User: An arginine in a target loop hydrogen-bonds to the backbone of a 74-residue minibinder. The target is a DUF4123 domain-containing protein from Acidobacteriota.

Target sequence: MDRKVLEKALFSEKANVFVVLDGASVEGLRMNLYEMRPPYYCLFRGELEPDMAEVAPYMVGLIAGTPFTEWVLDQHFGKHWGIFARTRQSIIEMRKHFRSLITVYTEEGNPKLFRYYDPRVFRSFLPTCNGGELKEFFGSVSEYIAEIPGGDSMTMYKLEDGKLIEKDLE

Starting binder: MKIKFGKKIKERFEFDFKMFLSMTEMKLLALFRRLSKAKDEKERKKIRKEIEEIGKEYPESLERVLKLIKFLKQ

Predicted complex (target, then binder):
């Protein structure tokens, strides 16, 4: 896919743009965060051991034309790096939201990490949600965008009147 | 009353190694990532031993993480 298709979808209309990146899938993520210094947070709370920090999910604010954004747009496609989000909310509000989705609990009360930020997981999970789950998963997110596994395009996801709407980017 | 994901995804949790990980499985994933980058033979041996010790206590978790690693490379 031409990177300009995604770039247009993310930046043509005014919004705060985020990507949630899987450290386990993105080679050199922590180094690029250090070198390019975009606004970001690890979605795991607290002080992490270095090996855990290498495989953790990160939310990153994407600013058009900046080095980190260019790197993501150039390298991400087809590599299952993560999911994109557009919102009117601040990075702090979105940190709260993205962190709230990280932990789910079994019926026995055991915590589990939910890997919603893997586009293959994202695409398989979202159609199974009821209306309440969709509302919670989106929160204040206007659109999610995720690559189509094995395809040459991406899908934009949004809620309209509580219903999941999917539109492939062209 | 807001709906949370935990209790309503139990059956998907139990069978989907790609979607949900335990804390033990996250530690195993981190150890495998560290092993993949380690070049020192002494460090590699220590990492392998730690993976083996966890795998003895949690053999199903180790198996799930090995499947996850293959999935992540696809």
């Amino acid at each position: 896919m031409d990177r300009k298709v995604l770039e247009k979808a993310l930046f043509s209309e005014k919004a705060n743009v985020f990507v949630v990146l899987d450290g386990a899938s993105v080679e050199g993520l922590r180094m690029n965060l250090y070198e390019m210094r975009p606004p970001y947070y690890c979605l795991f709370r607290g002080e992490l051991e270095p090996d855990m920090a290498e495989v953790a999910p990160y939310m990153v604010g994407l600013i058009a034309g900046t080095p980190f954004t260019e790197w993501v747009l150039d390298q991400h496609f087809g590599k299952h790096w993560g999911i994109f989000a557009r919102t009117r909310q601040s990075i702090i509000e979105m940190r709260k939201h993205f962190r709230s989705l990280i932990t789910v609990y079994t019926e026995e009360g055991n915590p589990k990490l939910f890997r919603y930020y893997d586009p293959r997981v994202f695409r398989s999970f979202l159609p199974t949600c009821n209306g309440g789950e969709l509302k919670e998963f989106f929160g204040s997110v206007s659109e999610y965008i995720a690559e189509i596994p094995g395809g040459d395009s991406m899908t934009m996801y949004k809620l309209e009147d509580g219903k999941l709407i999917e539109k492939d980017l062209e | 009353m807001k709906i949370k994901f935990g209790k309503k995804i139990k059956e998907r949790f139990e069978f989907d190694f790609k979607m949900f990980l335990s804390m033990t499985e996250m530690k195993l994933l981190a150890l495998f990532r560290r092993l993949s980058k380690a070049k020192d033979e002494k460090e590699r041996k220590k990492i392998r031993k730690e993976i083996e010790e966890i795998g003895k206590e949690y053999p199903e978790s180790l198996e799930r993480v090995l499947k996850l690693i293959k999935f992540l490379k696809q």

How do the two meet?

Model: That arginine is Arg115. Binder loop residues 18–21 run alongside it and the target's Leu113, while binder helix 2 covers the target's Met52 and Val55 and pairs with its Asp51 and Glu54. All structures and binding effects here are predictions and may be mistaken. Each variant is compared with the reference, the best design so far, which stays until something outranks it.

User: What do the binder changes Lys10Ser, Arg34Lys and Leu72Pro do?

Model: Computed binding goes down sharply. Ser10 loses a salt bridge to the target's Glu107, though Lys34 keeps the one to Asp51. Proline may distort helix 4, since neighboring Phe71 loses the target's Arg120.

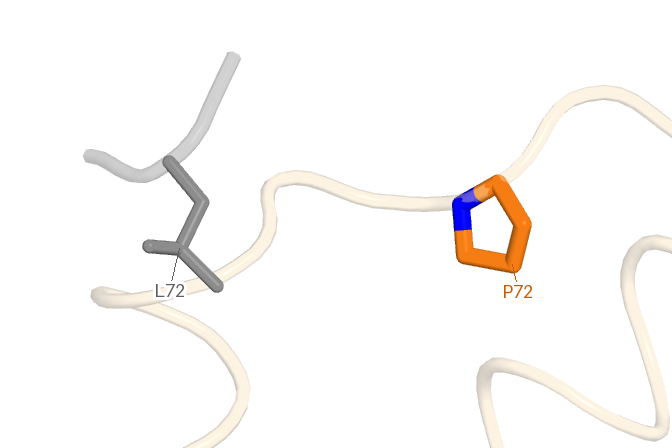
Leu72Pro, with the old side chain gray and the new orange; target residues, blue elsewhere, are too distant to appear. In every panel, a dashed line is a polar contact in that particular model; the description keeps to bonds found in a majority of the models.

User: And Lys8Asn with Ser22Asn?

Model: The variant ranks lower. Position 8 has no stable contact either way, and 22 still just grazes the target's Lys112. Binder Lys27 loses its salt bridge to Asp51, but the link to these changes is unclear.

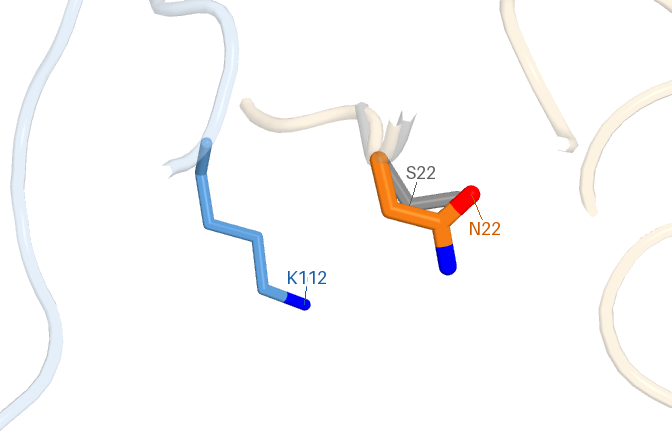
Ser22Asn beside target Lys112.

User: What about Arg12Leu and Phe71Met?

Model: Predicted affinity is much lower. In helix 1, Leu12 trades the target's Thr128 for Phe125. Met71 loses the packing and backbone hydrogen bond with the target's Arg120, which may prefer a flat ring against its guanidinium group.

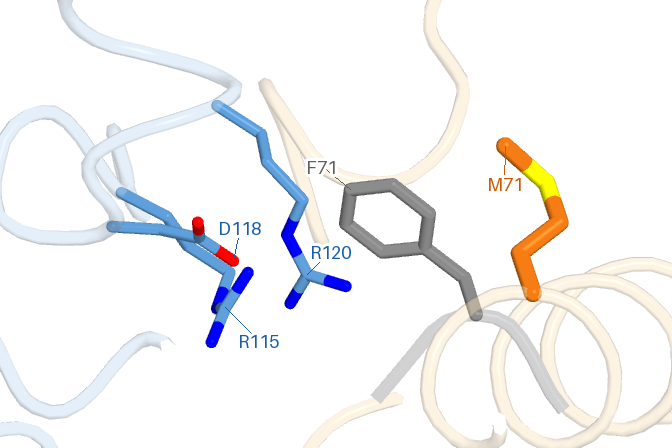
Phe71Met with target Arg115, Asp118 and Arg120.

User: Phe13Tyr and Met19Leu?

Model: The pair is predicted to destabilize the complex greatly. Position 13 makes no lasting contact before or after. Leu19 keeps the target's Arg115 and Val121 but loses Phe114 and Phe125, perhaps because branched leucine fits this patch poorly.

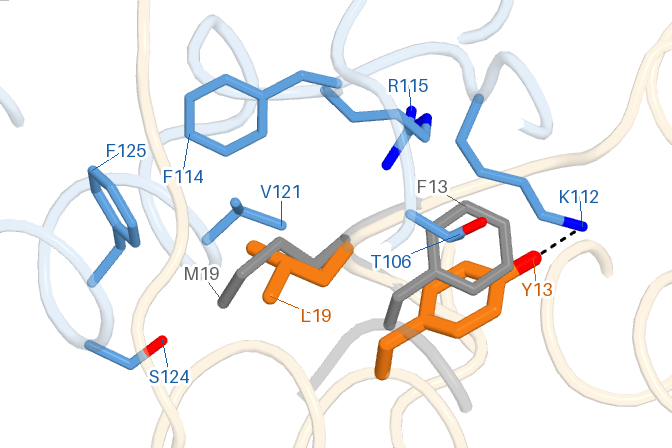
Met19Leu and Phe13Tyr near target Phe114, Val121 and Phe125.

User: How do Ile9Tyr, Lys37Glu and Phe71Leu fare?

Model: They rank far lower, with no reliable binding arrangement to read contacts from. Tyr9 might crowd the target's Phe125, Glu37 puts negative charge near an acidic region, and Leu71 removes the ring that lay against Arg120.

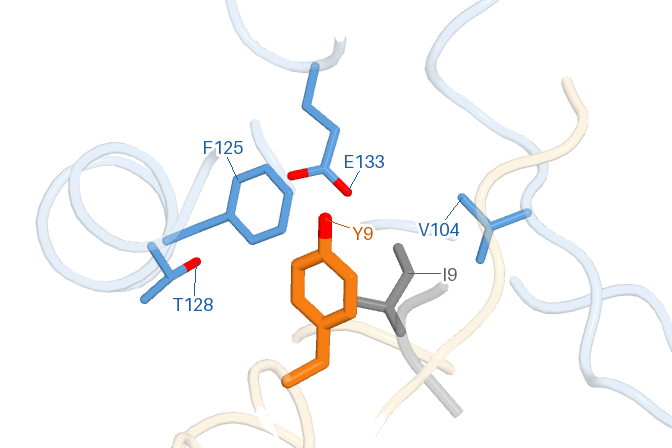
Ile9Tyr overlaid on the reference pose, near target Val104 and Phe125.

User: Phe5Met, Met26Ile and Arg33Lys?

Model: Computed binding is about level. Met5, in the opening loop, loses packing against the target's Val104 and Phe125. In helix 2, Ile26 still meets the target's Phe44, Met52 and Leu113, and Lys33 keeps the Glu54 salt bridge while adding packing there. Gains and losses may cancel.

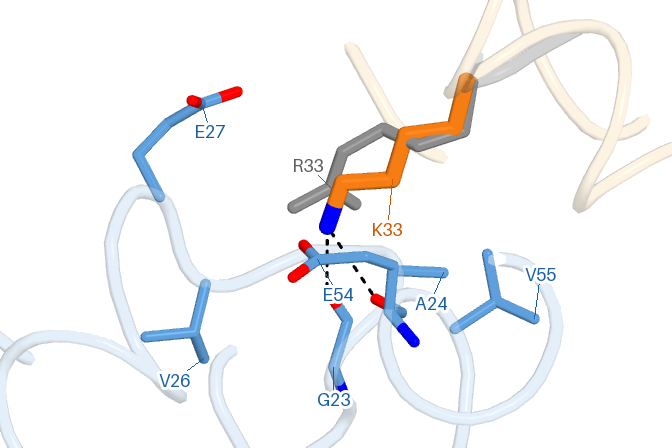
Arg33Lys with target Gly23, Glu54 and Val55.

User: What follows from Arg12Asn, Ser22Glu and Lys27Ile?

Model: They are expected to reduce affinity. Glu22 gains a salt bridge to the target's Lys112, but the shorter Asn12 loses Thr128 and uncharged Ile27 cannot pair with Asp51. The losses apparently outweigh the gain.

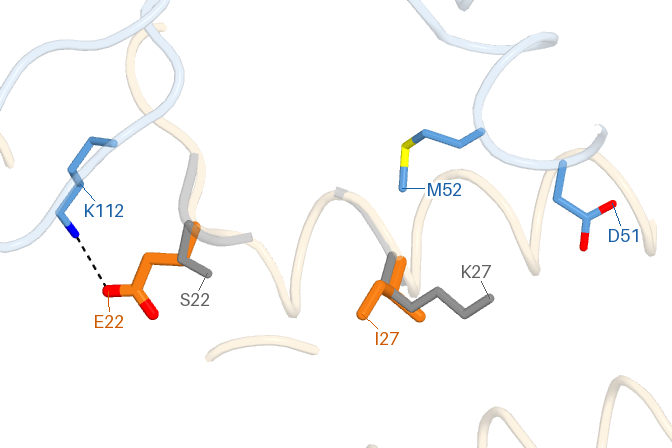
Lys27Ile and Ser22Glu with target Asp51, Met52 and Lys112.

User: Phe5Leu, Lys8Arg and Lys18Glu?

Model: Computed binding goes down steeply. Arg8 reaches the target's Thr128 and Glu133, and Glu18 keeps its backbone bond to Arg115. However, Leu5 loses the target's Phe125 and binder Met19 loses Phe114. Thinner packing could contribute, as could an acid beside the target's arginine.

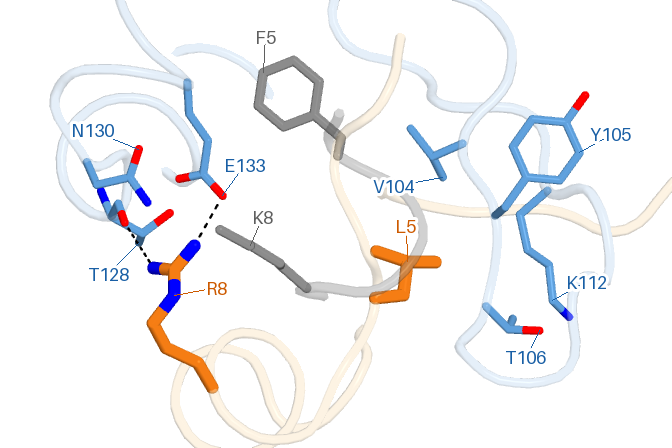
Phe5Leu and Lys8Arg near target Val104, Thr128 and Glu133, with the old binder overlaid on the new pose.

User: Lys18Ile, Arg33Gln and Arg34Asn?

Model: This variant ranks much lower. Ile18 retains the backbone bond to the target's Arg115, but neutral Gln33 and Asn34 give up the salt bridges to Glu54 and Asp51, plausibly leaving that acidic patch poorly matched.

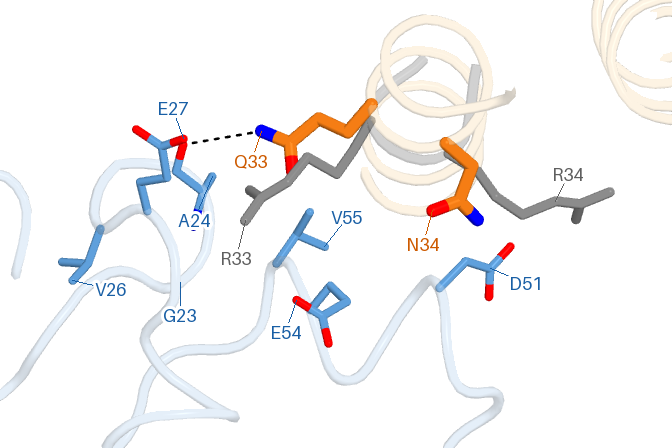
Arg33Gln and Arg34Asn facing target Asp51, Glu54 and Val55.

User: And Arg33Gln with Phe13Asn?

Model: Predicted affinity is essentially unchanged. Asn13 has no stable contact. Gln33 loses the Glu54 salt bridge, yet stays against the target's Val55 and bonds to Ala24's backbone. That bridge seems dispensable, which points toward position 18 or 34, or combined losses, in the previous variant.

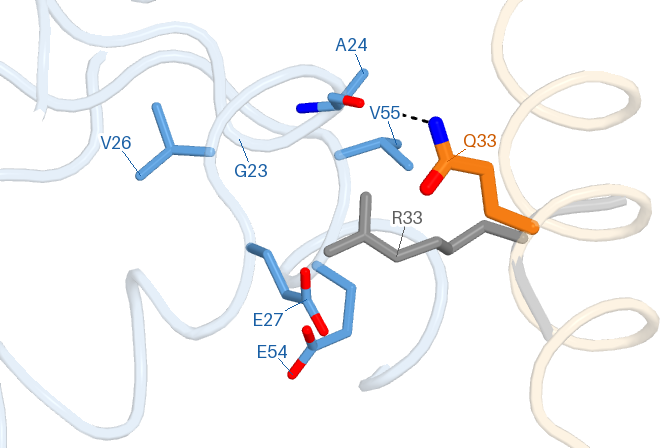
Arg33Gln with target Ala24, Glu54 and Val55.

User: Met19Arg and Leu21Asp?

Model: They are predicted to destabilize the complex severely, and no dependable pose emerges. Both put charges where nonpolar loop side chains lay against the target's Leu113, Phe114, Val121 and Phe125. Burying those charges is probably costly.

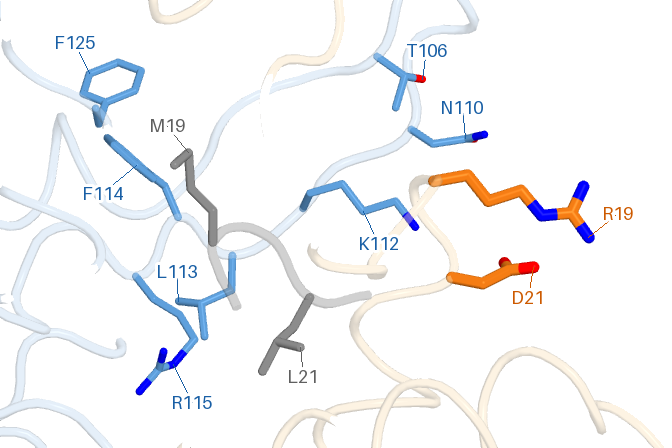
Met19Arg and Leu21Asp overlaid on the reference pose, near target Leu113, Phe114 and Arg115.

User: Met19Phe and Met26Ile?

Model: Predicted affinity is higher, and this becomes the reference. Phe19 keeps the target's Arg115 and Val121, exchanging Phe114 and Phe125 for Ser124, while binder Ile9 now meets Phe114. Ile26 preserves its contacts. The ring may encourage better packing nearby, though neither change appears alone.

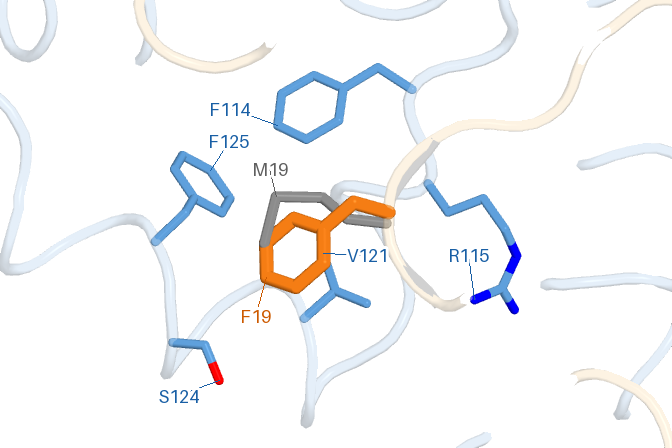
Met19Phe among target Phe114, Val121, Ser124 and Phe125.

User: From there, Lys18Leu, Phe19Asn and Arg33Asn?

Model: Computed binding goes down a long way. Leu18 loses the backbone bond to the target's Arg115, and Asn33 keeps only Val55. Asn19 loses Ser124 and is probably too small and polar for this patch. Binder Phe5 also leaves the target's Leu101, Glu136 and Phe137.

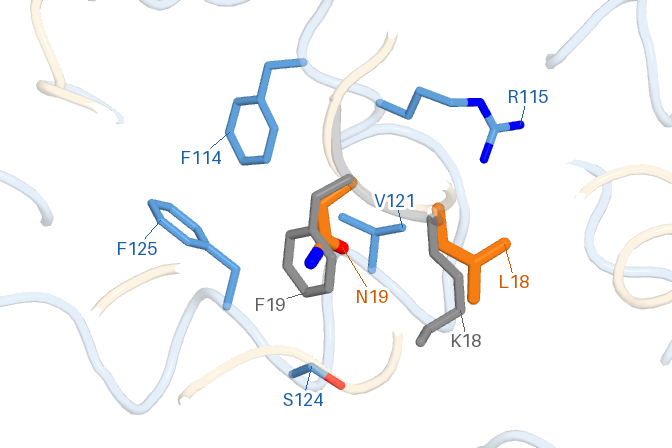
Phe19Asn and Lys18Leu with target Arg115, Val121 and Ser124.

User: Lys8Arg, Lys10Leu and Arg33Lys?

Model: These are expected to enhance affinity, and the variant takes over as the reference. Arg8 settles against the target's Glu133, Leu10 extends its packing from Val104 to Thr106, and Lys33 adds contact with Glu54. Leucine plausibly suits that uncharged strand surface, but the credit cannot be separated.

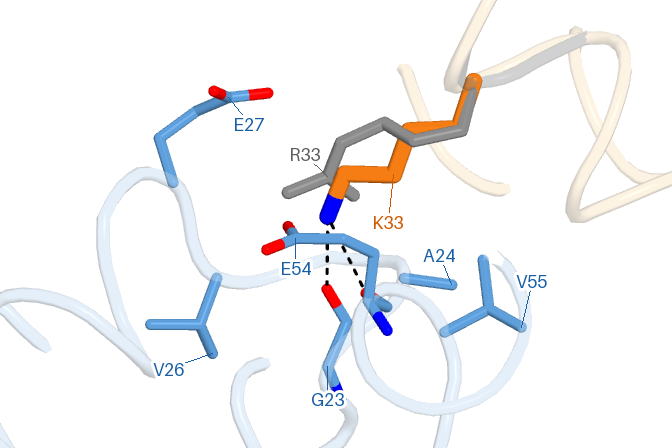
Arg33Lys beside target Gly23, Glu54 and Val55.

User: Leu10Ala, Leu21Gln and Leu72Ala?

Model: Predicted affinity is far lower. Ala10 only brushes the target's Val104, Gln21 keeps its backbone bond to Leu113 but loses the packing, and Ala72 drops light contacts around Arg120. Lost nonpolar bulk is a likely cause.

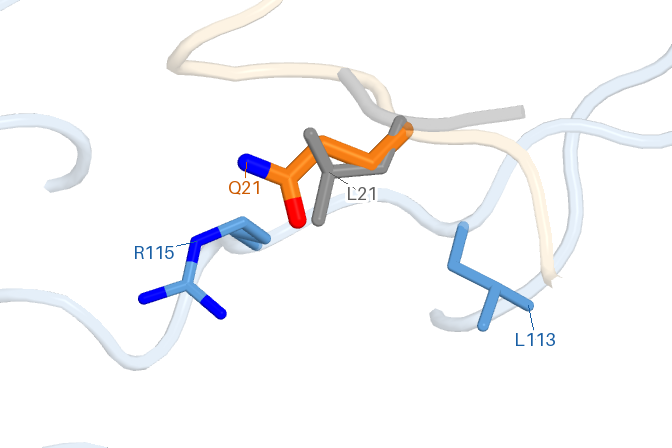
Leu21Gln with target Leu113 and Arg115.

User: Lys27Arg and Ala38Ser?

Model: The variant ranks about the same, so the reference stays. Position 27 switches its salt bridge from the target's Glu49 to Asp51, and binder Lys33 loses its bridge to Glu54. Loop position 38 has no stable contact either way.

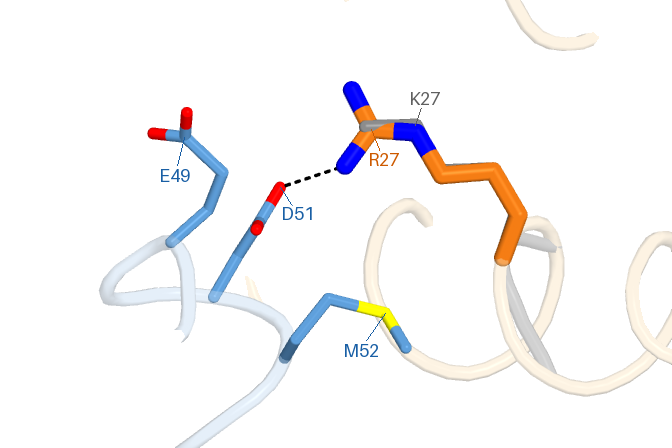
Lys27Arg with target Glu49, Asp51 and Met52.

User: Which design is best overall?

Model: The one carrying Lys8Arg, Lys10Leu, Met19Phe, Met26Ile and Arg33Lys. It ranks far higher than the start, with a confidently predicted interface.

Final binder: MKIKFGKRILERFEFDFKFFLSMTEIKLLALFKRLSKAKDEKERKKIRKEIEEIGKEYPESLERVLKLIKFLKQ

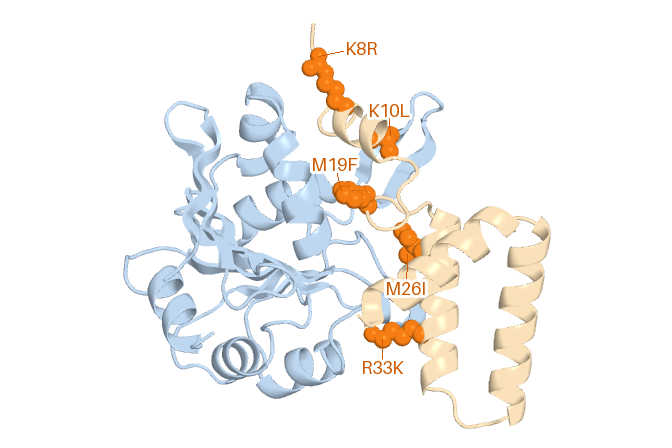
The final complex, target pale blue and binder pale orange, with changed side chains as orange spheres.

User: What does this target want from a binder?

Model: The predictions favor a binder loop whose backbone bonds to the target's Leu113 and Arg115, with Lys18, Phe19, Phe20 and Leu21. Around it they favor nonpolar side chains: Phe5 and Ile9 against the target's Phe114, Leu10 against Val104, and isoleucine or methionine at 26 against Phe44, Met52 and Leu113. Positive residues at 27 and 34 suit the target's Glu49 and Asp51, while 33 accepts lysine, arginine or glutamine. Phe71 suits the target's Arg120.

Since the changes come in groups, individual preferences remain inferences. The predictions argue against polar or charged side chains at 19 and 21, leucine at 19, replacing Lys18 or Phe71, and proline or alanine in place of Leu72.